# Reshaping a nanobody against a MazF-family toxin

The surface this nanobody covers is a patchwork of short strand, proline-containing loop and helix, where greasy side chains lie close to charged ones. It belongs to a type II toxin-antitoxin system PemK/MazF family toxin from Gryllotalpicola. Every structure and change in binding described here comes from computation, not experiment.

The target: MGVLAVGEIVAVDFPFTDGSRLKRRPAMVVASMTRGDAVVSYITSQPQPGSVLLPSRFVSTTGGGLPLDSFIRPEKLYTVGPSAVVRRLGEADRRVVHEVLARLRELFTPR

The starting nanobody, 113 residues long: DVQLVESGGGLVQPGGSLRLSCAASESIASWYTVAWYRQGPGEQRELVAVITFAGTTAYADSVKGRFTISRDNAKNMVYLLMSNLRPEDTAVYYCNRNGREPWGQGTQVTVSS

Backbone model:
Amino acid sequence: MGVLAVGEIVAVDFPFTDGSRLKRRPAMVVASMTRGDAVVSYITSQPQPGSVLLPSRFVSTTGGGLPLDSFIRPEKLYTVGPSAVVRRLGEADRRVVHEVLARLRELFTPR
Amino acid sequence: DVQLVESGGGLVQPGGSLRLSCAASESIASWYTVAWYRQGPGEQRELVAVITFAGTTAYADSVKGRFTISRDNAKNMVYLLMSNLRPEDTAVYYCNRNGREPWGQGTQVTVSS
């Protein structure tokens, strides 16, 4: 797996809360790190306060895309290594990437 | 910071309709999304409806088929048309730029027989 770029939508294997199994979920890369690690924001099917609507048509289809409109939870962040990334699904439209990053900047900026 | 002023709430009987309005102090044309949220007494704020700059909408399951969000970028207005209202729709309704601070005062909707 090559270096992941900010704005890529990837399929990631996340552990269940009990640690016994993995659950495959989409996520958006929000930071690239050395040695192939990345920080990703979780993607869910449920609309929630603070979530960012990601229409499926805003994701490129080069890796199969995203079948349904989804919601990015910018604050639900994970550091993942290359072995946890199953595949690349596509790239998100620049404007949704901008909105997610703006939300993260606000989160990390004290008021 | 942007200011958002909600209006159009009130007391309505079950089955009734209301149209909520939201005036923004700056152009909304470049905003990725605008949304309506609601918060009942003792409850967490929930997303009700959202619309992207390109017109793609999404709704909470509890309001699908009954509520319609729209945006008028030329007038810097966001609307929520609520039909077939139920007592569980009682809440303070807020419009907002994708869950970001700051929040307006909201407008109270009360559905009671």

Residues are numbered sequentially along each chain, not by an antibody scheme. Each step makes its substitutions in the best nanobody so far, the incumbent, and is judged against it.

## Valine in place of Thr52, aspartate in place of Ala54

In the binder's CDR2, Thr52 rests on the target's Leu53, while Ala54 only grazes the target's Arg57 and Phe58. With valine and aspartate there, does the variant hold on as well as before?

Yes, and the prediction is even better, so it becomes the incumbent. Val52 reaches the target's Leu53, Pro55 and Phe58, and Asp54 lies against Phe58 while forming a salt bridge with Arg57. Both matches make chemical sense, but arriving together, neither can claim the gain.

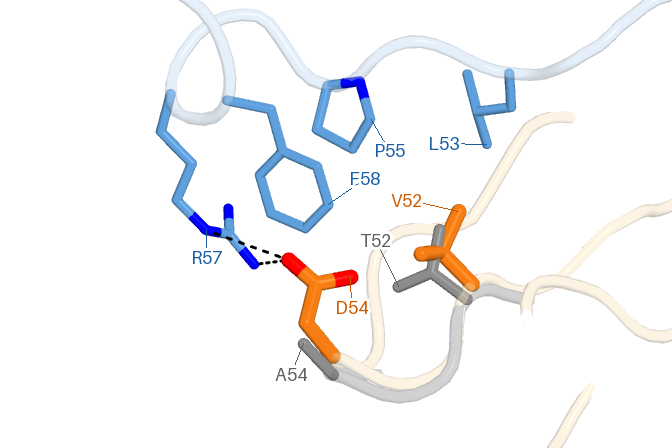
Valine in place of Thr52 and aspartate in place of Ala54 near the target's Leu53, Pro55, Arg57 and Phe58, with old side chains gray, new ones orange and target residues blue. Only one of the repeated predictions is pictured each time, with dashes for its possible hydrogen bonds; the description keeps to bonds found in a majority of the models.

## Glycine in place of Thr56

Thr56, also in CDR2, leans on the target's Pro55. What is the call on glycine: keep, cut or indifferent?

Cut; predicted binding worsens. Gly56 merely brushes the target's Arg57. Binder Ala58 loses the target's Leu53 and Phe71, and binder Leu47 trades Gln48 for Phe71. Removing the side chain may let this edge of the interface shift.

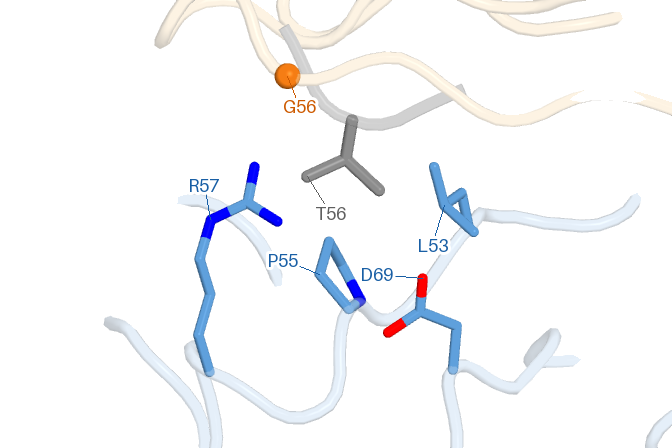
Glycine in place of Thr56, with the target's Leu53, Pro55, Arg57 and Asp69.

## Leucine in place of Arg100

Arg100 in CDR3 forms salt bridges with the target's helical Glu99 and Glu106. Does leucine enhance affinity over the incumbent?

No, predicted affinity is diminished. Leu100 still touches Glu106 but cannot pair with either charge, which probably explains the loss.

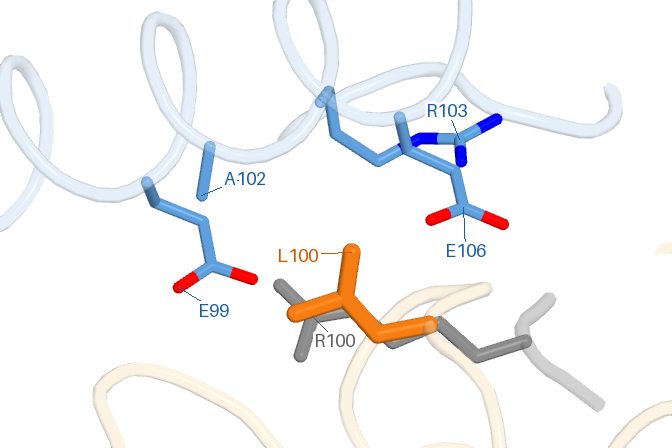
Leucine in place of Arg100, with the target's Glu99, Ala102, Arg103 and Glu106.

## Serine in place of Thr56

Serine is threonine without its methyl group. Placed where Thr56 meets the target's Pro55, does it preserve the hold?

No, the modelled hold is weaker. Ser56 keeps touching Pro55 and even adds a hydrogen bond to the target's Arg57, so the contacts don't explain the result. Threonine's methyl may help with fit or loop shape.

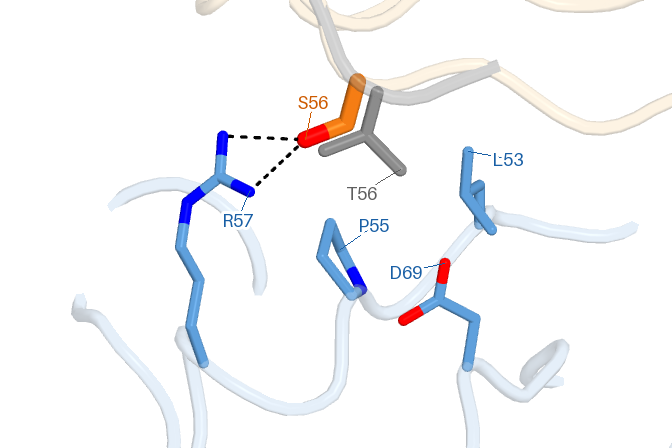
Serine in place of Thr56, with the target's Leu53, Pro55, Arg57 and Asp69.

## Histidine in place of Asp54, phenylalanine in place of Arg100

Binder Asp54 pairs with the target's Arg57, and binder Arg100 with its Glu99 and Glu106. Should histidine and phenylalanine be kept, cut or shrugged at?

Cut; computed binding worsens sharply. His54 lies against the target's Arg57 and Phe58, and Phe100 against its Arg103 and Glu106, but the salt bridges are gone. Ring contacts seem a poor exchange for charge pairing, though the blame cannot be divided between the substitutions.

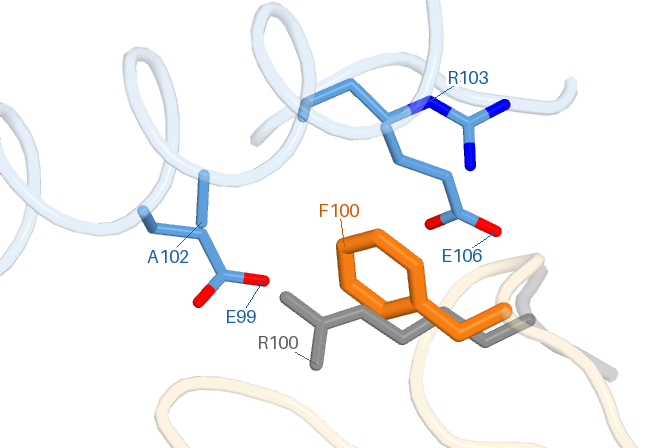
Phenylalanine in place of Arg100, with the target's Glu99, Ala102, Arg103 and Glu106.

## Arginine in place of Tyr32

Tyr32 in CDR1 nestles among the target's Val52, Phe58, Arg95, Val96 and Glu99, and hydrogen-bonds to the backbone of its Leu53. Is affinity higher with arginine?

No, it is predicted to be far lower, and the model cannot place the binder reliably. A flexible, charged chain is probably a poor stand-in for a ring in this partly greasy pocket.

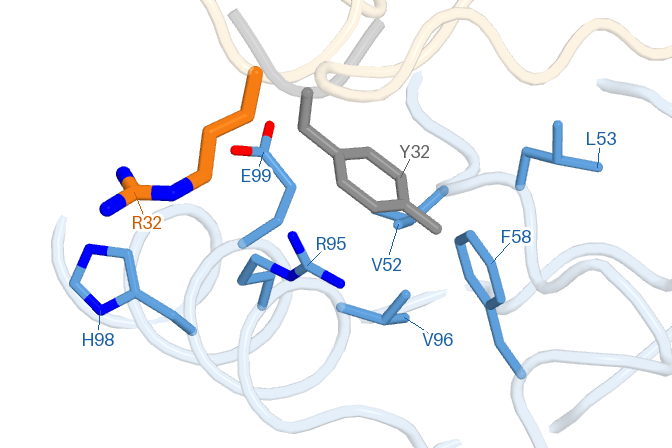
Arginine in place of Tyr32, with target residues including Val52, Leu53, Phe58, Arg95 and Glu99.

## Valine in place of Thr56

Valine matches the shape of Thr56, which sits against the target's Pro55, but has a methyl where the hydroxyl was. Does this variant hold on as well?

No, its predicted hold is much weaker, with no trustworthy docked structure. Alongside glycine and serine, this suggests the position wants both threonine's branch and its hydroxyl, though the contacts don't show why.

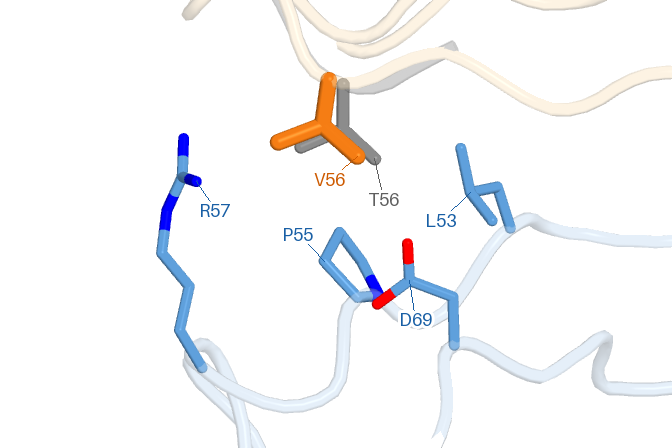
Valine in place of Thr56, with the target's Leu53, Pro55, Arg57 and Asp69.

## Serine in place of Thr33

Thr33 in CDR1 has no lasting contact with the target. Is serine a keep, a cut or a matter of indifference?

Keep; predicted binding improves, and this is the new incumbent. Ser33 makes no lasting contact either, so the interface offers no explanation. An indirect effect on the binder's neighboring Tyr32 is one possibility.

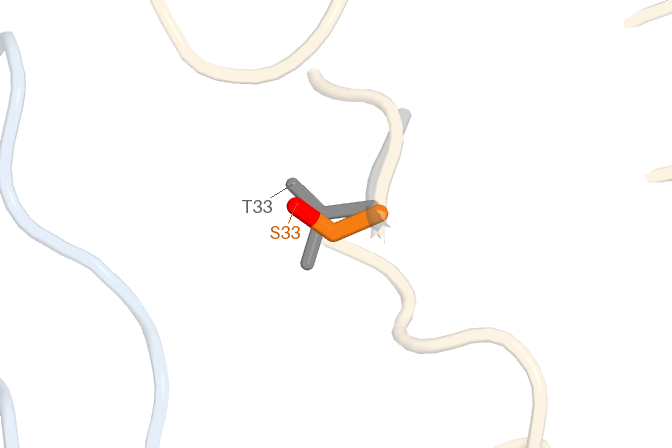
Serine in place of Thr33, with no target residue near enough to draw.

## Aspartate in place of Val52

The binder's Val52 sits against the target's Leu53, Pro55 and Phe58. Does aspartate raise affinity?

No, computed affinity falls steeply, and the binder's placement becomes uncertain. The likely cost is taking a charge out of water and setting it among nonpolar side chains.

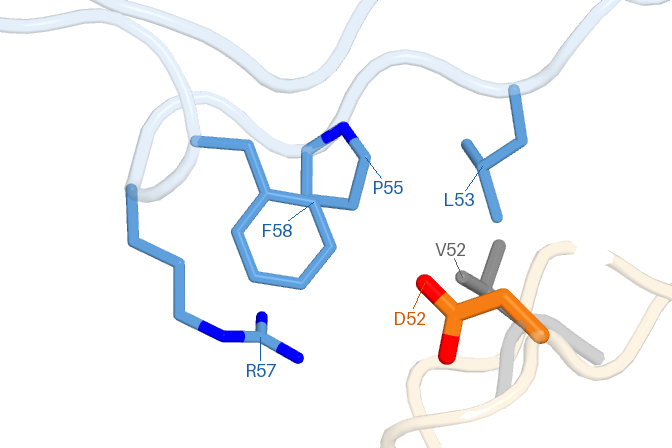
Aspartate in place of binder Val52, with the target's Leu53, Pro55, Arg57 and Phe58.

## Alanine in place of Val52

Alanine offers a smaller nonpolar side chain where binder Val52 meets the target's Leu53, Pro55 and Phe58. Is the grip as good as before?

No, the modelled grip slackens. Ala52 hardly reaches Leu53, and although binder Thr56 picks up that residue, binder Tyr32 loses Phe58. The patch appears to need enough bulk to fill it.

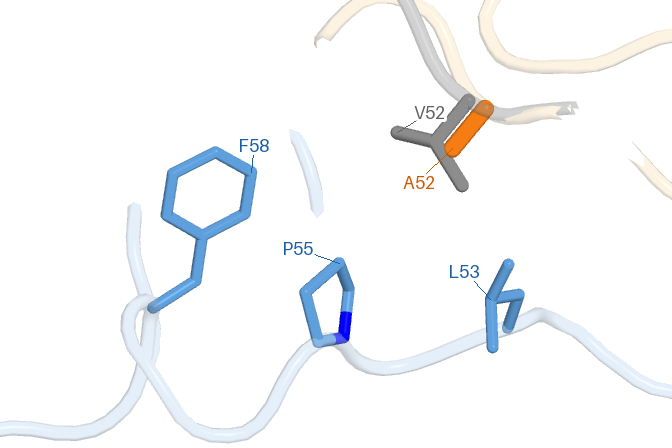
Alanine in place of binder Val52, with the target's Leu53, Pro55 and Phe58.

## Asparagine in place of Tyr32

Binder Tyr32 spans the target's strand at Val52 and Leu53 and its helices at Phe58 and Arg95. What is the verdict on asparagine, which is small and neutral?

Cut; predicted binding is far worse, with no dependable placement of the binder. Like arginine, asparagine can hydrogen-bond but has no aromatic ring, which suggests that the broad, flat side chain matters here.

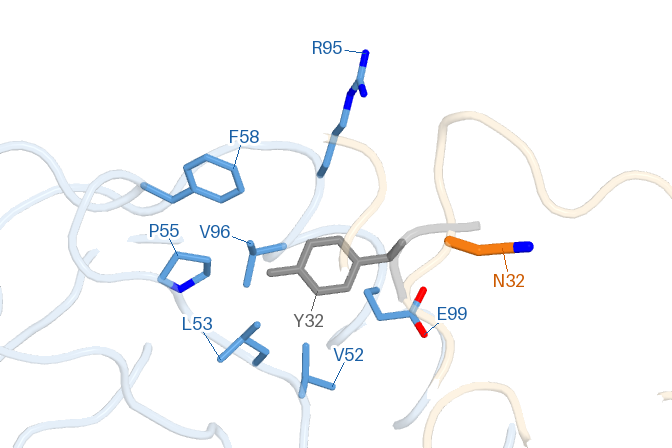
Asparagine in place of Tyr32, with target residues including Val52, Leu53, Phe58, Val96 and Glu99.

## Glutamate in place of Asp54

Binder Asp54 touches the target's Phe58 and forms a salt bridge with its Arg57. Does the longer glutamate enhance affinity?

No, predicted affinity is comparable, and aspartate stays. Glu54 keeps both the salt bridge and the Phe58 contact, so the exact length of the acid seems to matter little.

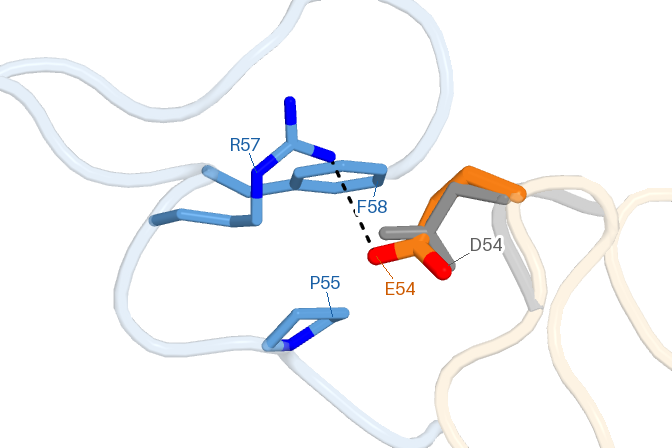
Glutamate in place of Asp54, with the target's Pro55, Arg57 and Phe58.

## Glycine in place of Glu101

Glu101 in CDR3 touches Arg111, the target's last residue. With glycine there, does the nanobody hold on as well?

Yes, it is predicted to hold better still, and it takes over as incumbent. Gly101 has no steady partner, but other binder residues adjust. Asn98 swaps its hydrogen bond with the target's Glu99 for one to the backbone of Ser51. Arg100 now leans on Glu99 instead of Glu106, keeping its salt bridges, and Thr56 gains the target's Leu53. Glycine's flexibility may let CDR3 settle more comfortably.

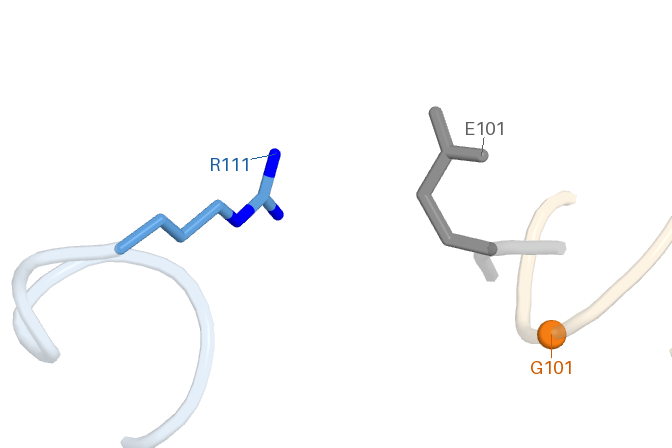
Glycine in place of Glu101, with the target's Arg111.

## Aspartate in place of Val52, with Gly101 present

In this incumbent, binder Val52 still contacts the target's Leu53, Pro55 and Phe58. Is aspartate now one to keep, cut or ignore?

Cut; computed binding worsens, though less drastically than before. Asp52 touches only Leu53. Binder Thr56 gains a hydrogen bond to the target's Arg57, but binder Tyr32 loses Phe58, Ala58 loses Leu53, and Asp54 fits less closely against Arg57. A charge in this greasy patch apparently unsettles its neighbors.

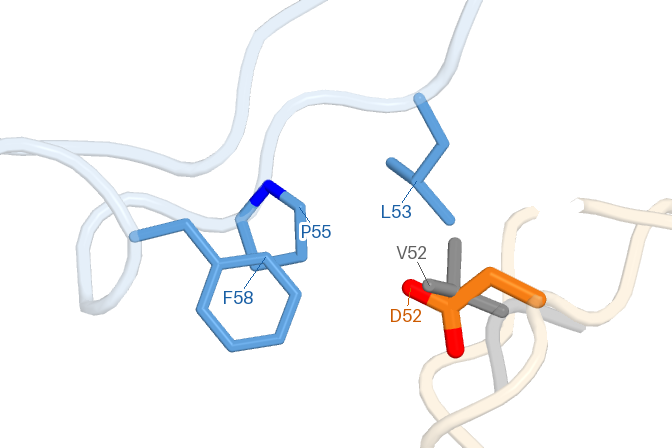
Aspartate in place of binder Val52, with the target's Leu53, Pro55 and Phe58.

## Asparagine in place of Asp54, phenylalanine in place of Asn98

Binder Asp54 pairs with the target's Arg57, while Asn98 in CDR3 hydrogen-bonds to the backbone of the target's Ser51 and, through its own backbone, to Arg103. Do asparagine and phenylalanine together improve affinity?

No, predicted affinity drops. Asn54 keeps the target's Phe58 but forfeits the salt bridge. Phe98 lies against the target's Glu99 and Arg103 and retains the backbone bond to Arg103, but loses Ser51, while binder Arg100 stops leaning on Glu99. Either lost polar link could be responsible.

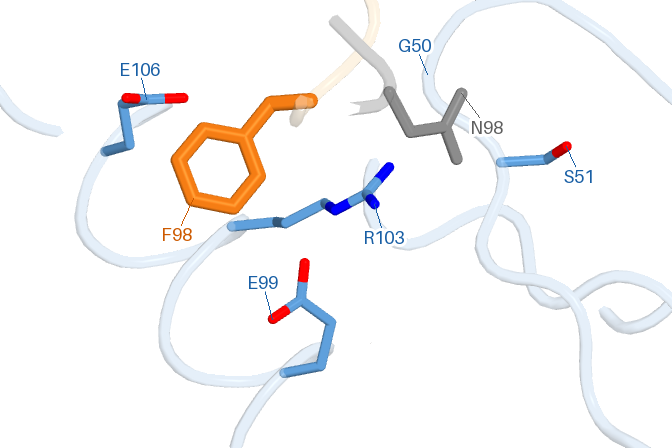
Phenylalanine in place of Asn98, with the target's Gly50, Ser51, Glu99, Arg103 and Glu106.

## Methionine in place of Ala58

Ala58 in CDR2 sits against the target's Leu53 and Phe71. Does the hold stay as firm with methionine?

No, the modelled hold loosens. Met58 keeps Phe71 but trades Leu53 for the target's Pro47, which binder Leu47 then loses. The longer chain seems to displace existing contacts instead of adding to them.

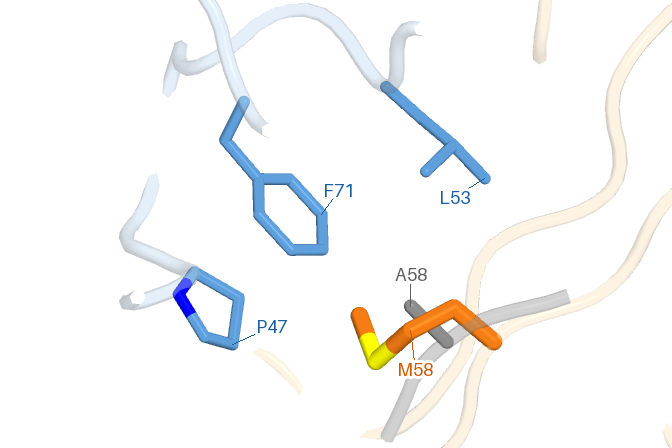
Methionine in place of Ala58, with the target's Pro47, Leu53 and Phe71.

## Glutamate in place of Val50

Val50 in CDR2 rests on the target's Leu53. What is the call on glutamate?

Cut; predicted binding is much worse. Glu50 still touches Leu53 and gains a hydrogen bond to its backbone, but that probably cannot repay the cost of burying an acidic side chain.

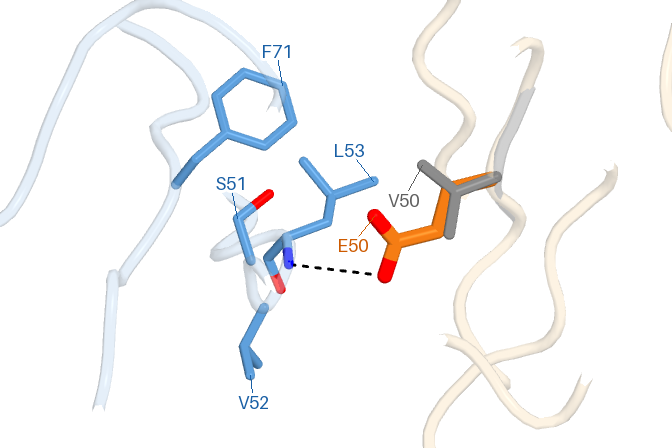
Glutamate in place of Val50, with the target's Ser51, Val52, Leu53 and Phe71.

## What this target wants

The best design carries serine in place of Thr33, valine in place of Thr52, aspartate in place of Ala54 and glycine in place of Glu101. Its interface is modelled with confidence, and it is predicted to bind far better than the starting nanobody.

Its sequence: DVQLVESGGGLVQPGGSLRLSCAASESIASWYSVAWYRQGPGEQRELVAVIVFDGTTAYADSVKGRFTISRDNAKNMVYLLMSNLRPEDTAVYYCNRNGRGPWGQGTQVTVSS

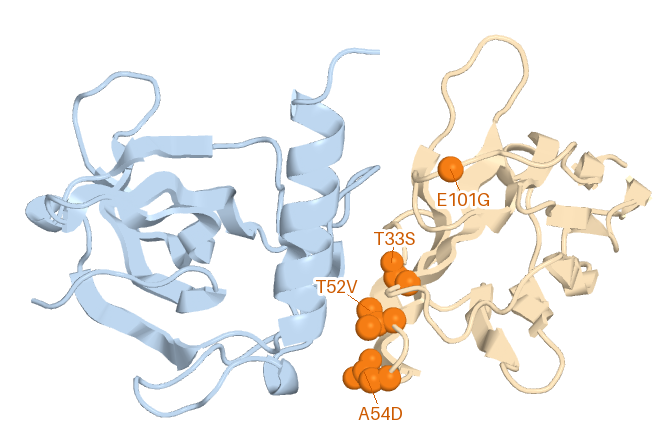
The final complex, with the target pale blue, the binder pale orange and side chains that differ from the start as orange spheres.

The predictions favor a snug, largely nonpolar center over the target's Leu53, Pro55 and Phe58. On the binder, that means tyrosine at 32, valine at 50 and 52, threonine at 56 and a small alanine at 58. The binder's Tyr37, Leu47 and Phe53 also make contact but go untested.

Around that center, they favor matched charges: an acid of either length at binder position 54 for the target's Arg57, and arginine at 100 for its Glu99 and Glu106. Asparagine at binder position 98 supplies a backbone link to the target, though it is never tested alone. Serine at 33 and glycine at 101 appear to help indirectly.

They disfavor acids at binder positions 50 and 52, losing the ring at 32, extra bulk at 58 and trading salt bridges for greasy contacts. A new hydrogen bond is not enough by itself, since several variants gain one and are still predicted to bind less well.